# A two-helix minibinder against a nucleotidyltransferase domain

The target was a nucleotidyltransferase domain-containing protein from an uncultured Adlercreutzia species.

Target sequence: MAKIEKRYPLSLSDEYLDRVIDSIVGAVDTEQIYVFGSYARGEETPASDLDLYVVTDDDRGRFKCMDDIAWALMWMDMPKDVLANTVEEFNTRRKTLSAVESMVDREGVLLYG

Starting 65-residue binder: MKEEEIKKVLRRLKSPVKDFKRGYQELIDEREISSIEELKDMLNFLKSKKEQAEILIKKLEEILQ

Predicted structure:
């Protein structure tokens, strides 16, 4: 047994995370999904948001993408924080220390992609 | 029993509230609105967060009856 998956440190069931992934992928053209923040660091409490960053090639615009994803995730029975940006913006902003994308780059756990 | 149900819904309500605050902050602080279309998208986003919050508030009202 030699399978190494970065999702195992997350305190949510595989089934729950799979439903999150399916909802996002069904809502927008999705390249990658990251978990970041307290869940990615193993520091979450019951009050913690599930922090999600979605890298998308969808051309509908960032706000429309984030909103469509948020509606697709309304079934979630926990707090969440959903950010999205294009592949180009993600790659640019991950080099910027003050941008949330640099945090995702440093600590993010790849959920999909 | 009702207390735990209320706490769960209150925690969920954080999501649209944070989204609203972030959307407003991006409007004001770092991103100039470069077109009417962009302004409409941002306003629709904020309006949608209000709608999402209303759904959760109605759930709270039902529990409190």
């Amino acid at each position: 047994m030699a399978k190494i998956e970065k999702r195992y440190p997350l305190s949510l069931s595989d089934e729950y995370l799979d439903r999150v992934i399916d909802s996002i992928v069904g809502a927008v053209d999705t390249e990658q999904i990251y978990v970041f923040g307290s869940y990615a660091r193993g520091e979450e409490t019951p009050a913690s948001d599930l922090d999600l960053y979605v890298v998308t090639d969808d051309d509908r615009g960032r706000f429309k993408c984030m909103d469509d994803i948020a509606w697709a995730l309304m079934w979630m029975d926990m707090p969440k924080d959903v950010l999205a940006n294009t592949v180009e913006e993600f790659n640019t902003r991950r080099k910027t220390l003050s941008a949330v994308e640099s945090m995702v780059d440093r600590e993010g756990v790849l959920l999909y992609g | 029993m009702k207390e735990e149900e209320i706490k769960k819904v209150l925690r969920r309500l954080k999501s649209p509230v944070k989204d609203f605050k972030r959307g407003y902050q991006e409007l004001i602080d770092e991103r100039e609105i470069s077109s009417i279309e962009e302004l409409k998208d941002m306003l629709n986003f904020l309006k949608s967060k209000k709608e999402q919050a209303e759904i959760l508030i109605k759930k709270l009202e039902e529990i409190l009856q």

The site had two parts. Binder helix 1 lay mainly along the target's loop and strand residues Ala47, Asp49 and Met74 to Leu83, while helix 2 faced the target helix carrying Phe63, Asp67 and Trp71. No binding was measured, and every structure and outcome here is a prediction. Each candidate was compared with the parent sequence, the best design up to that point.

## Helix 1 and the connecting loop

The first candidate was R11G+R12M+D19N. Binder Arg11 had packed on target Ala47 and Pro79, and Arg12 had hydrogen-bonded to the backbone of target Met74 and Met76. Binder Asp19 had sat near the like-charged target Asp81. The variant was predicted to bind far more weakly than the parent sequence. It had no reliable placement, so any relief of repulsion was probably outweighed by losing the arginines or by glycine loosening the helix.

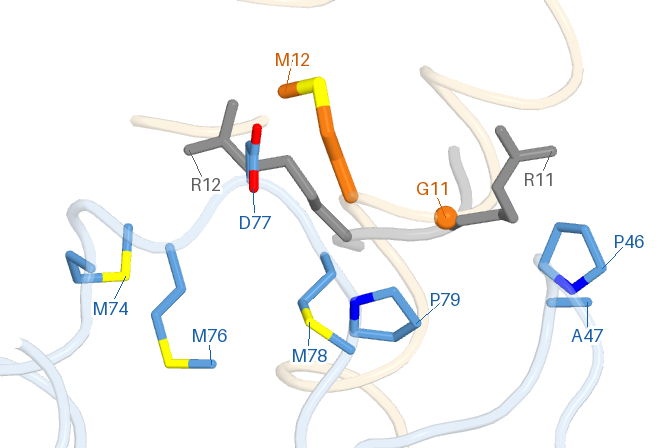
R11G and R12M overlaid on the parent's pose near target Ala47, Met76 and Pro79, with old side chains gray, new ones orange and target residues blue. Here and below, any dashes link polar atoms that lie close in one sampled model; the text goes by what most predictions agree on, which may be fewer bonds.

R31V+K47G changed binder Arg31 in the loop and Lys47 in helix 2, neither in steady contact with the target. Once these were introduced, the design became a much weaker predicted binder. Its position was uncertain, which lost contacts could not explain; the binder's own fold may have suffered.

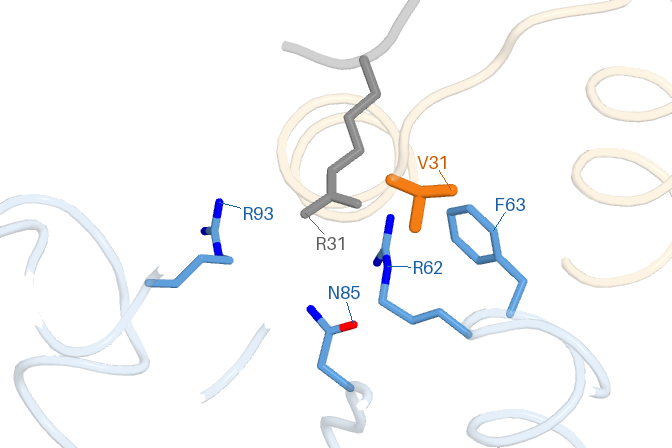
R31V overlaid on the parent's pose, with target Arg62, Phe63, Asn85 and Arg93.

S15I+I55V altered binder Ser15, which had hydrogen-bonded to the backbone of target Lys80, and Ile55, which had rested on target Trp71 and Met74. In their presence, predicted binding appeared greatly diminished. No dependable pose emerged. Isoleucine lacks serine's hydroxyl and valine has less reach than isoleucine, so either could have been responsible.

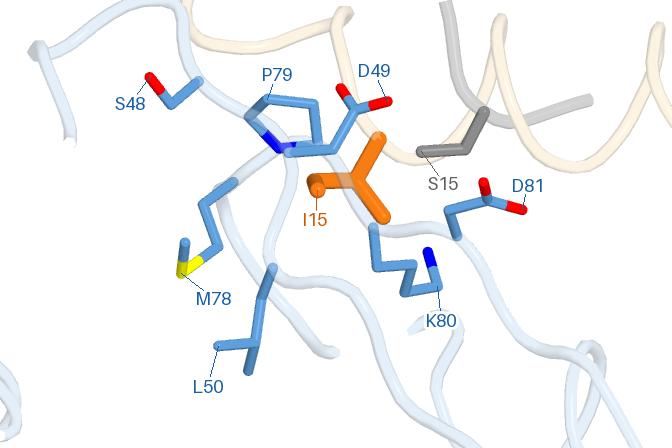
S15I overlaid on the parent's pose near target Pro79, Lys80 and Asp81.

## Around the target's Phe63 and Asp67

In M42H+E51V, binder Met42 had packed on target Phe63 and Glu51 on target Trp71. The binder bearing these changes was expected to stick about as well as the parent sequence, which was retained. Both new residues kept the same aromatic partners, suggesting that these contacts tolerated varied chemistry.

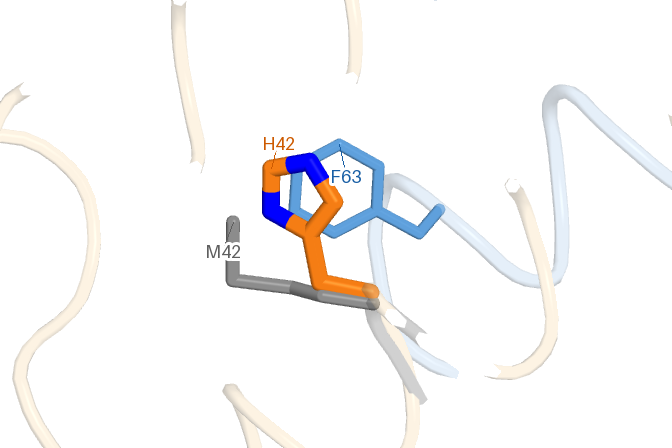
M42H beside target Phe63.

R31I+F45M revisited the binder's loop arginine and replaced Phe45, which had lain against target Phe63, Met66 and Asp67. For this pair, the prediction was far looser binding. The complex could not be modelled with confidence. Losing the ring was a plausible cause, but the earlier hydrophobic replacement of Arg31 had also accompanied a large decline.

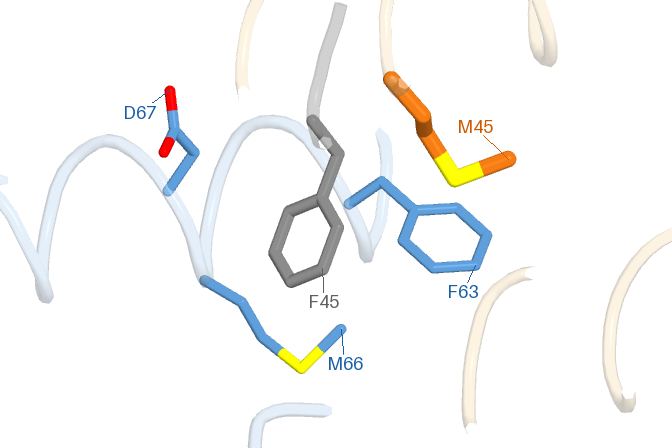
F45M overlaid on the parent's pose, with target Phe63, Met66 and Asp67.

Q25D+K50R changed binder Gln25 and Lys50, neither of which had a steady target partner. The variant was predicted to bind more tightly and became the parent sequence. The new residues also stayed clear of the target, and binder Phe45 lost touch with target Met66, so the contacts did not explain the gain.

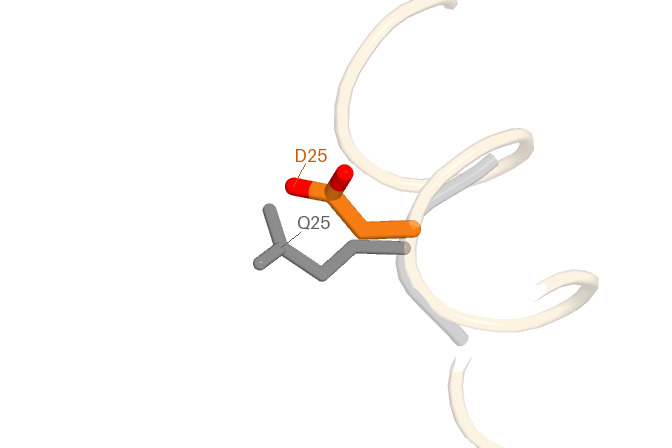
Q25D, with no target residue near enough to draw.

M42I+F45Y+S48G came next. Binder Met42 and Phe45 had both packed on target Phe63, and Ser48 had hydrogen-bonded to target Asp67 and Trp71. With these introduced, the design became a much weaker binder in the model. No convincing pose was found. Glycine would remove the serine's bonds and favor a helix less, although this candidate alone could not separate the changes.

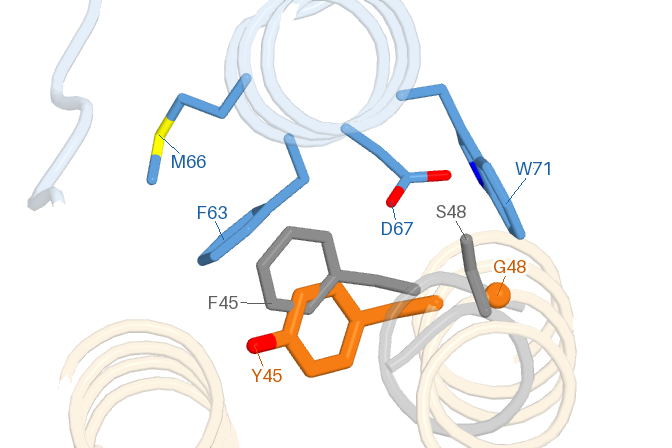
F45Y and S48G overlaid on the parent's pose, with target Phe63, Met66, Asp67 and Trp71.

D19E+S48A lengthened the binder's acid near target Asp81 and replaced the same hydrogen-bonding serine. Computed binding appeared sharply diminished. Placement was again unreliable. Alanine suits helices, so the missing hydroxyl offered a simpler explanation across both Ser48 variants, though Glu19 might also have worsened repulsion.

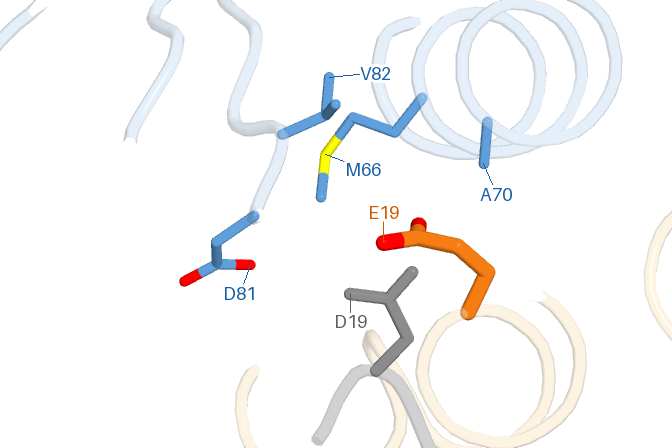
D19E with target Met66, Ala70, Asp81 and Val82.

E26I+L56Y replaced binder Glu26, which had formed a salt bridge with target Arg62 and touched Phe63, and Leu56, which had packed on target Met74. This binder was expected to stick less well than the parent sequence. Ile26 kept the Phe63 contact, and binder Glu38 took over the bridge. Tyr56 still met target Met74, but binder Ile55 no longer did, hinting that the larger ring disturbed local packing.

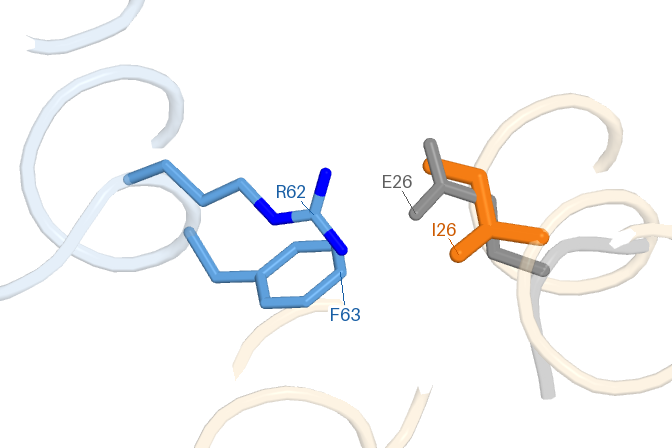
E26I with target Arg62 and Phe63.

M42I+F45Y+K59E repeated the two changes facing target Phe63, now alongside one at binder Lys59, which had no regular target contact. The prediction was tighter binding, and all three changes were carried forward. Ile42 packed on target Phe63, Tyr45 reached Phe63, Met66 and Asp67, and Glu59 stayed out of contact. No single change could be credited, but the comparison made S48G the likely culprit in the earlier triple.

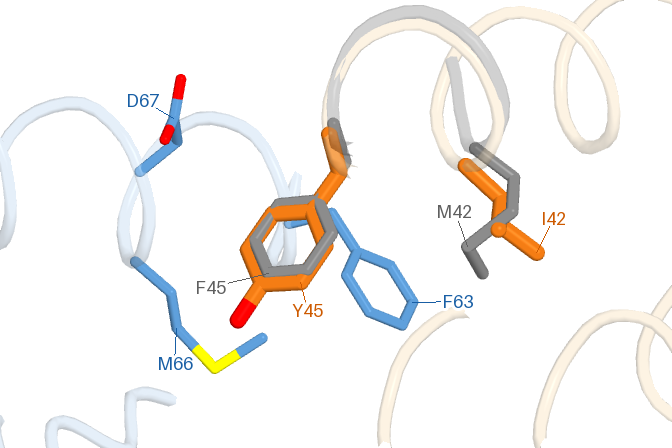
M42I and F45Y with target Phe63, Met66 and Asp67.

## The target's Pro79 loop and Trp71

K14M+Y45F+I55D touched both helices. Binder Lys14 had bridged to target Asp49, hydrogen-bonded to the Ala47 backbone and packed on Pro79. Binder Tyr45 had covered the target's Phe63 patch, and Ile55 its Trp71 and Met74. The variant was predicted to bind far more weakly than the parent sequence. Phe45 kept the tyrosine's contacts, whereas Met14 had no steady partner and Asp55 only grazed the target. Losing a charge pair and placing an acid on a hydrophobic surface were the likelier causes.

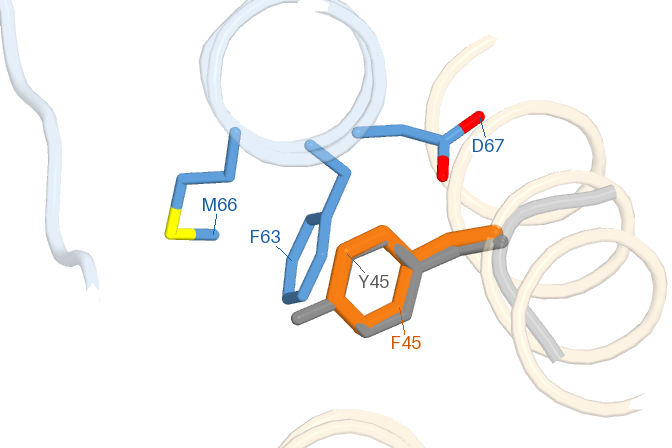
Y45F with target Phe63, Met66 and Asp67.

E26W+E51G replaced the binder glutamates that had met target Arg62 and Trp71, respectively. Once they were introduced, predicted binding became neither clearly tighter nor weaker, and the parent sequence stayed. Trp26 packed on target Phe63 and Met66 without the salt bridge, while Gly51 hardly reached Trp71. Neither glutamate seemed essential, although gains and losses may have cancelled.

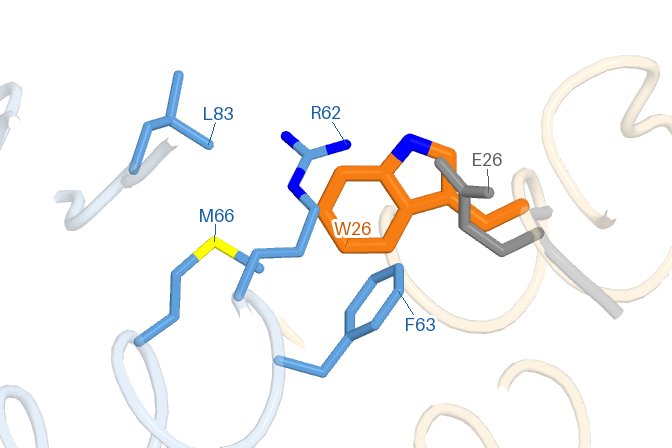
E26W with target Arg62, Phe63, Met66 and Leu83.

R11H+R12M returned to the binder's arginine pair. Arg11 had packed on target Pro46, Ala47 and Pro79, while Arg12 had bonded to the target's Met76 backbone and lain against Asp77 and Met78. In their presence, modelled binding appeared much reduced. The pose was unresolved, as with the first R12M candidate. Methionine cannot supply arginine's side-chain hydrogen bond, but Arg11 had changed both times too.

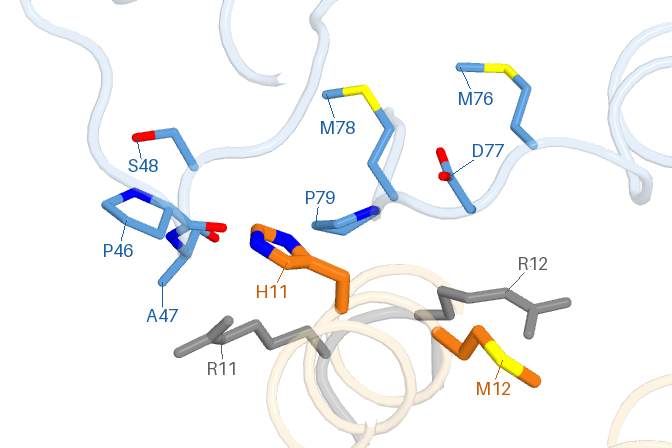
R11H and R12M overlaid on the parent's pose near target Pro46, Ala47 and Met76 to Pro79.

R11Y+S15E changed the same binder Arg11 along with Ser15, the partner of the target's Lys80 backbone. This binder was expected to stick far less well than the parent sequence. Tyr11 touched only target Pro79, and Glu15 traded the backbone bond for a salt bridge with Lys80. That new charge pair apparently did not make up for the fit of the original residues.

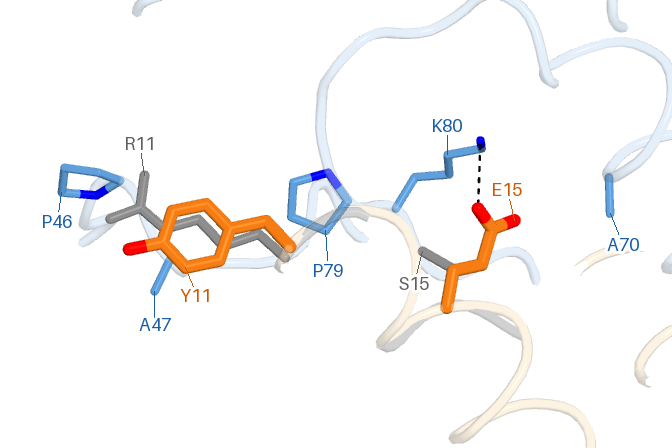
R11Y and S15E with target Pro46, Ala47, Ala70, Pro79 and Lys80.

## The helix surfaces and the target's aspartates

I36E+N44E placed glutamates at two positions in binder helix 2 that had lacked steady target contacts. The prediction was tighter binding, and this became the parent sequence. Neither glutamate engaged the target, but binder Arg22 and Leu27 now packed on target Phe63, while Ile42 left it. The effect was presumably indirect, perhaps through a more stable helix or a small shift in seating.

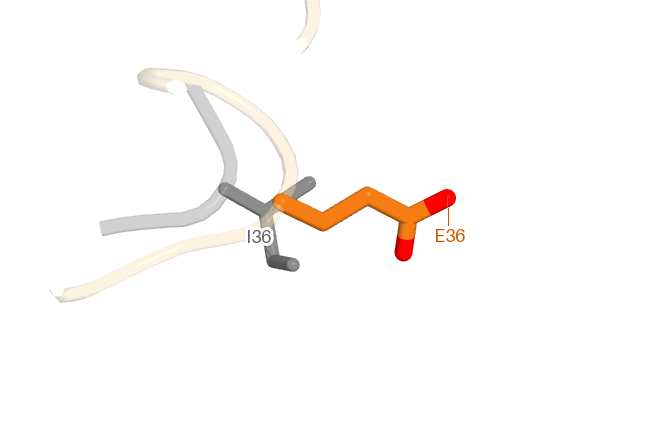
I36E, with the earlier binder overlaid on the candidate's pose and no target residue near enough to draw.

L27Y+S48N+E51Q altered binder Leu27 on target Phe63, Ser48 at target Asp67 and Trp71, and Glu51 on Trp71. The variant was predicted to bind far more weakly. Tyr27 lost its contact, Gln51 kept its own, and Asn48 hydrogen-bonded to Asp67 but only packed against Trp71. Since position 51 had tolerated other replacements, suspicion fell on the other two changes.

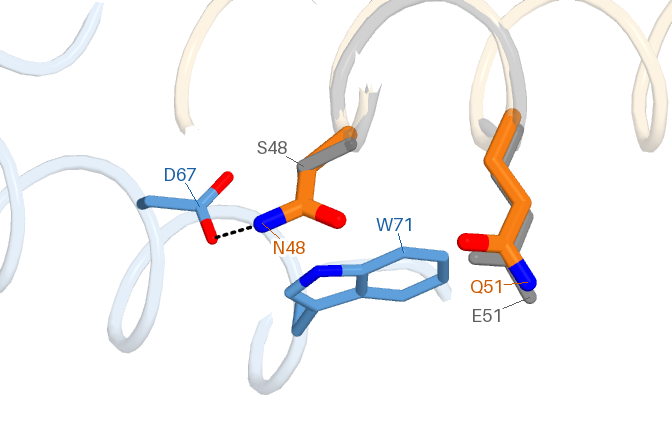
S48N and E51Q with target Asp67 and Trp71.

K14F+L27F put rings in place of binder Lys14, the partner of target Asp49, and Leu27, beside target Phe63. With them, the design became a much weaker predicted binder. It had no trustworthy pose. Both an uncharged residue at 14 and an aromatic at 27 had accompanied large declines before, so either could have contributed.

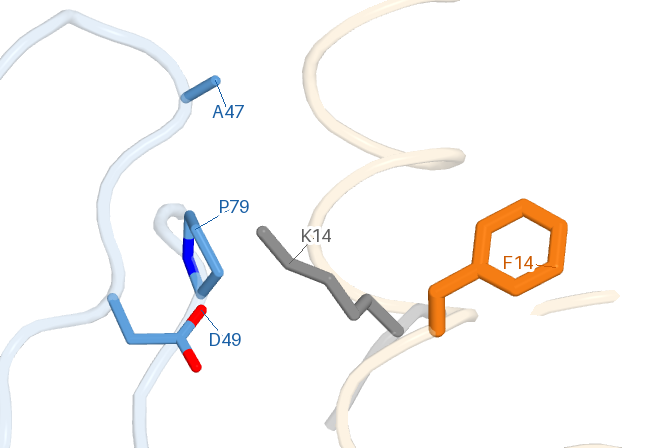
K14F with target Ala47, Asp49 and Pro79.

K18I+E61K replaced binder Lys18, which had bridged to target Asp49 and Asp81, and Glu61, which had no steady target partner. Computed binding appeared diminished. Ile18 merely packed on target Asp81, Lys61 made no lasting contact, and binder Lys14 lost its bond to the target's Ala47 backbone. Removing a positive charge from between the aspartates was the likely cost.

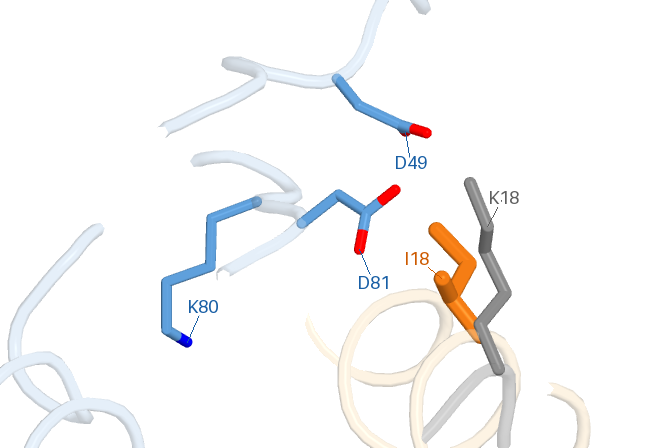
K18I with target Asp49, Lys80 and Asp81.

## What the target favors

The best design carried Q25D+I36E+M42I+N44E+F45Y+K50R+K59E. It had a confidently modelled interface and was predicted to bind far better than the starting binder.

Final sequence: MKEEEIKKVLRRLKSPVKDFKRGYDELIDEREISSEEELKDILEYLKSKREQAEILIKELEEILQ

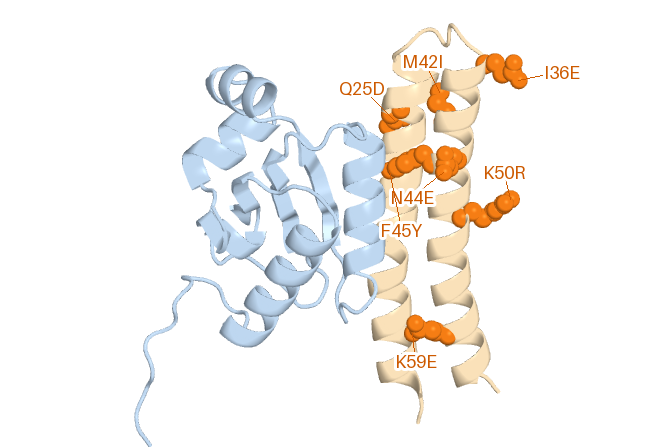
The final complex, with the target pale blue, the binder pale orange and side chains that differ from the start as orange spheres.

Because changes always came in groups, the preferences at single positions remain inferences. On binder helix 1, the predictions favor positive side chains at 14, 18 and 22 against target Asp49 and Asp81, and arginines at 11 and 12 along the target loops. They also favor small hydroxyl-bearing residues on both helices: binder Ser15 for the target's Lys80 backbone, and Ser48 for its Asp67 and Trp71.

The modelled hydrophobic contacts favor tyrosine or phenylalanine at binder position 45 and leucine at 27 against target Phe63, with Ile55 and Leu56 over the target's Trp71 and Met74 patch. Binder Lys49 and Gln52 also engaged target Asp67 but were never varied. Positions 42 and 51, and to a degree 26, appeared permissive, and most retained changes lay outside the interface.

The predictions argue against replacing either serine, stripping the positive charges from helix 1, or putting an acid at 55, a ring at 27 or a hydrophobic residue at loop position 31.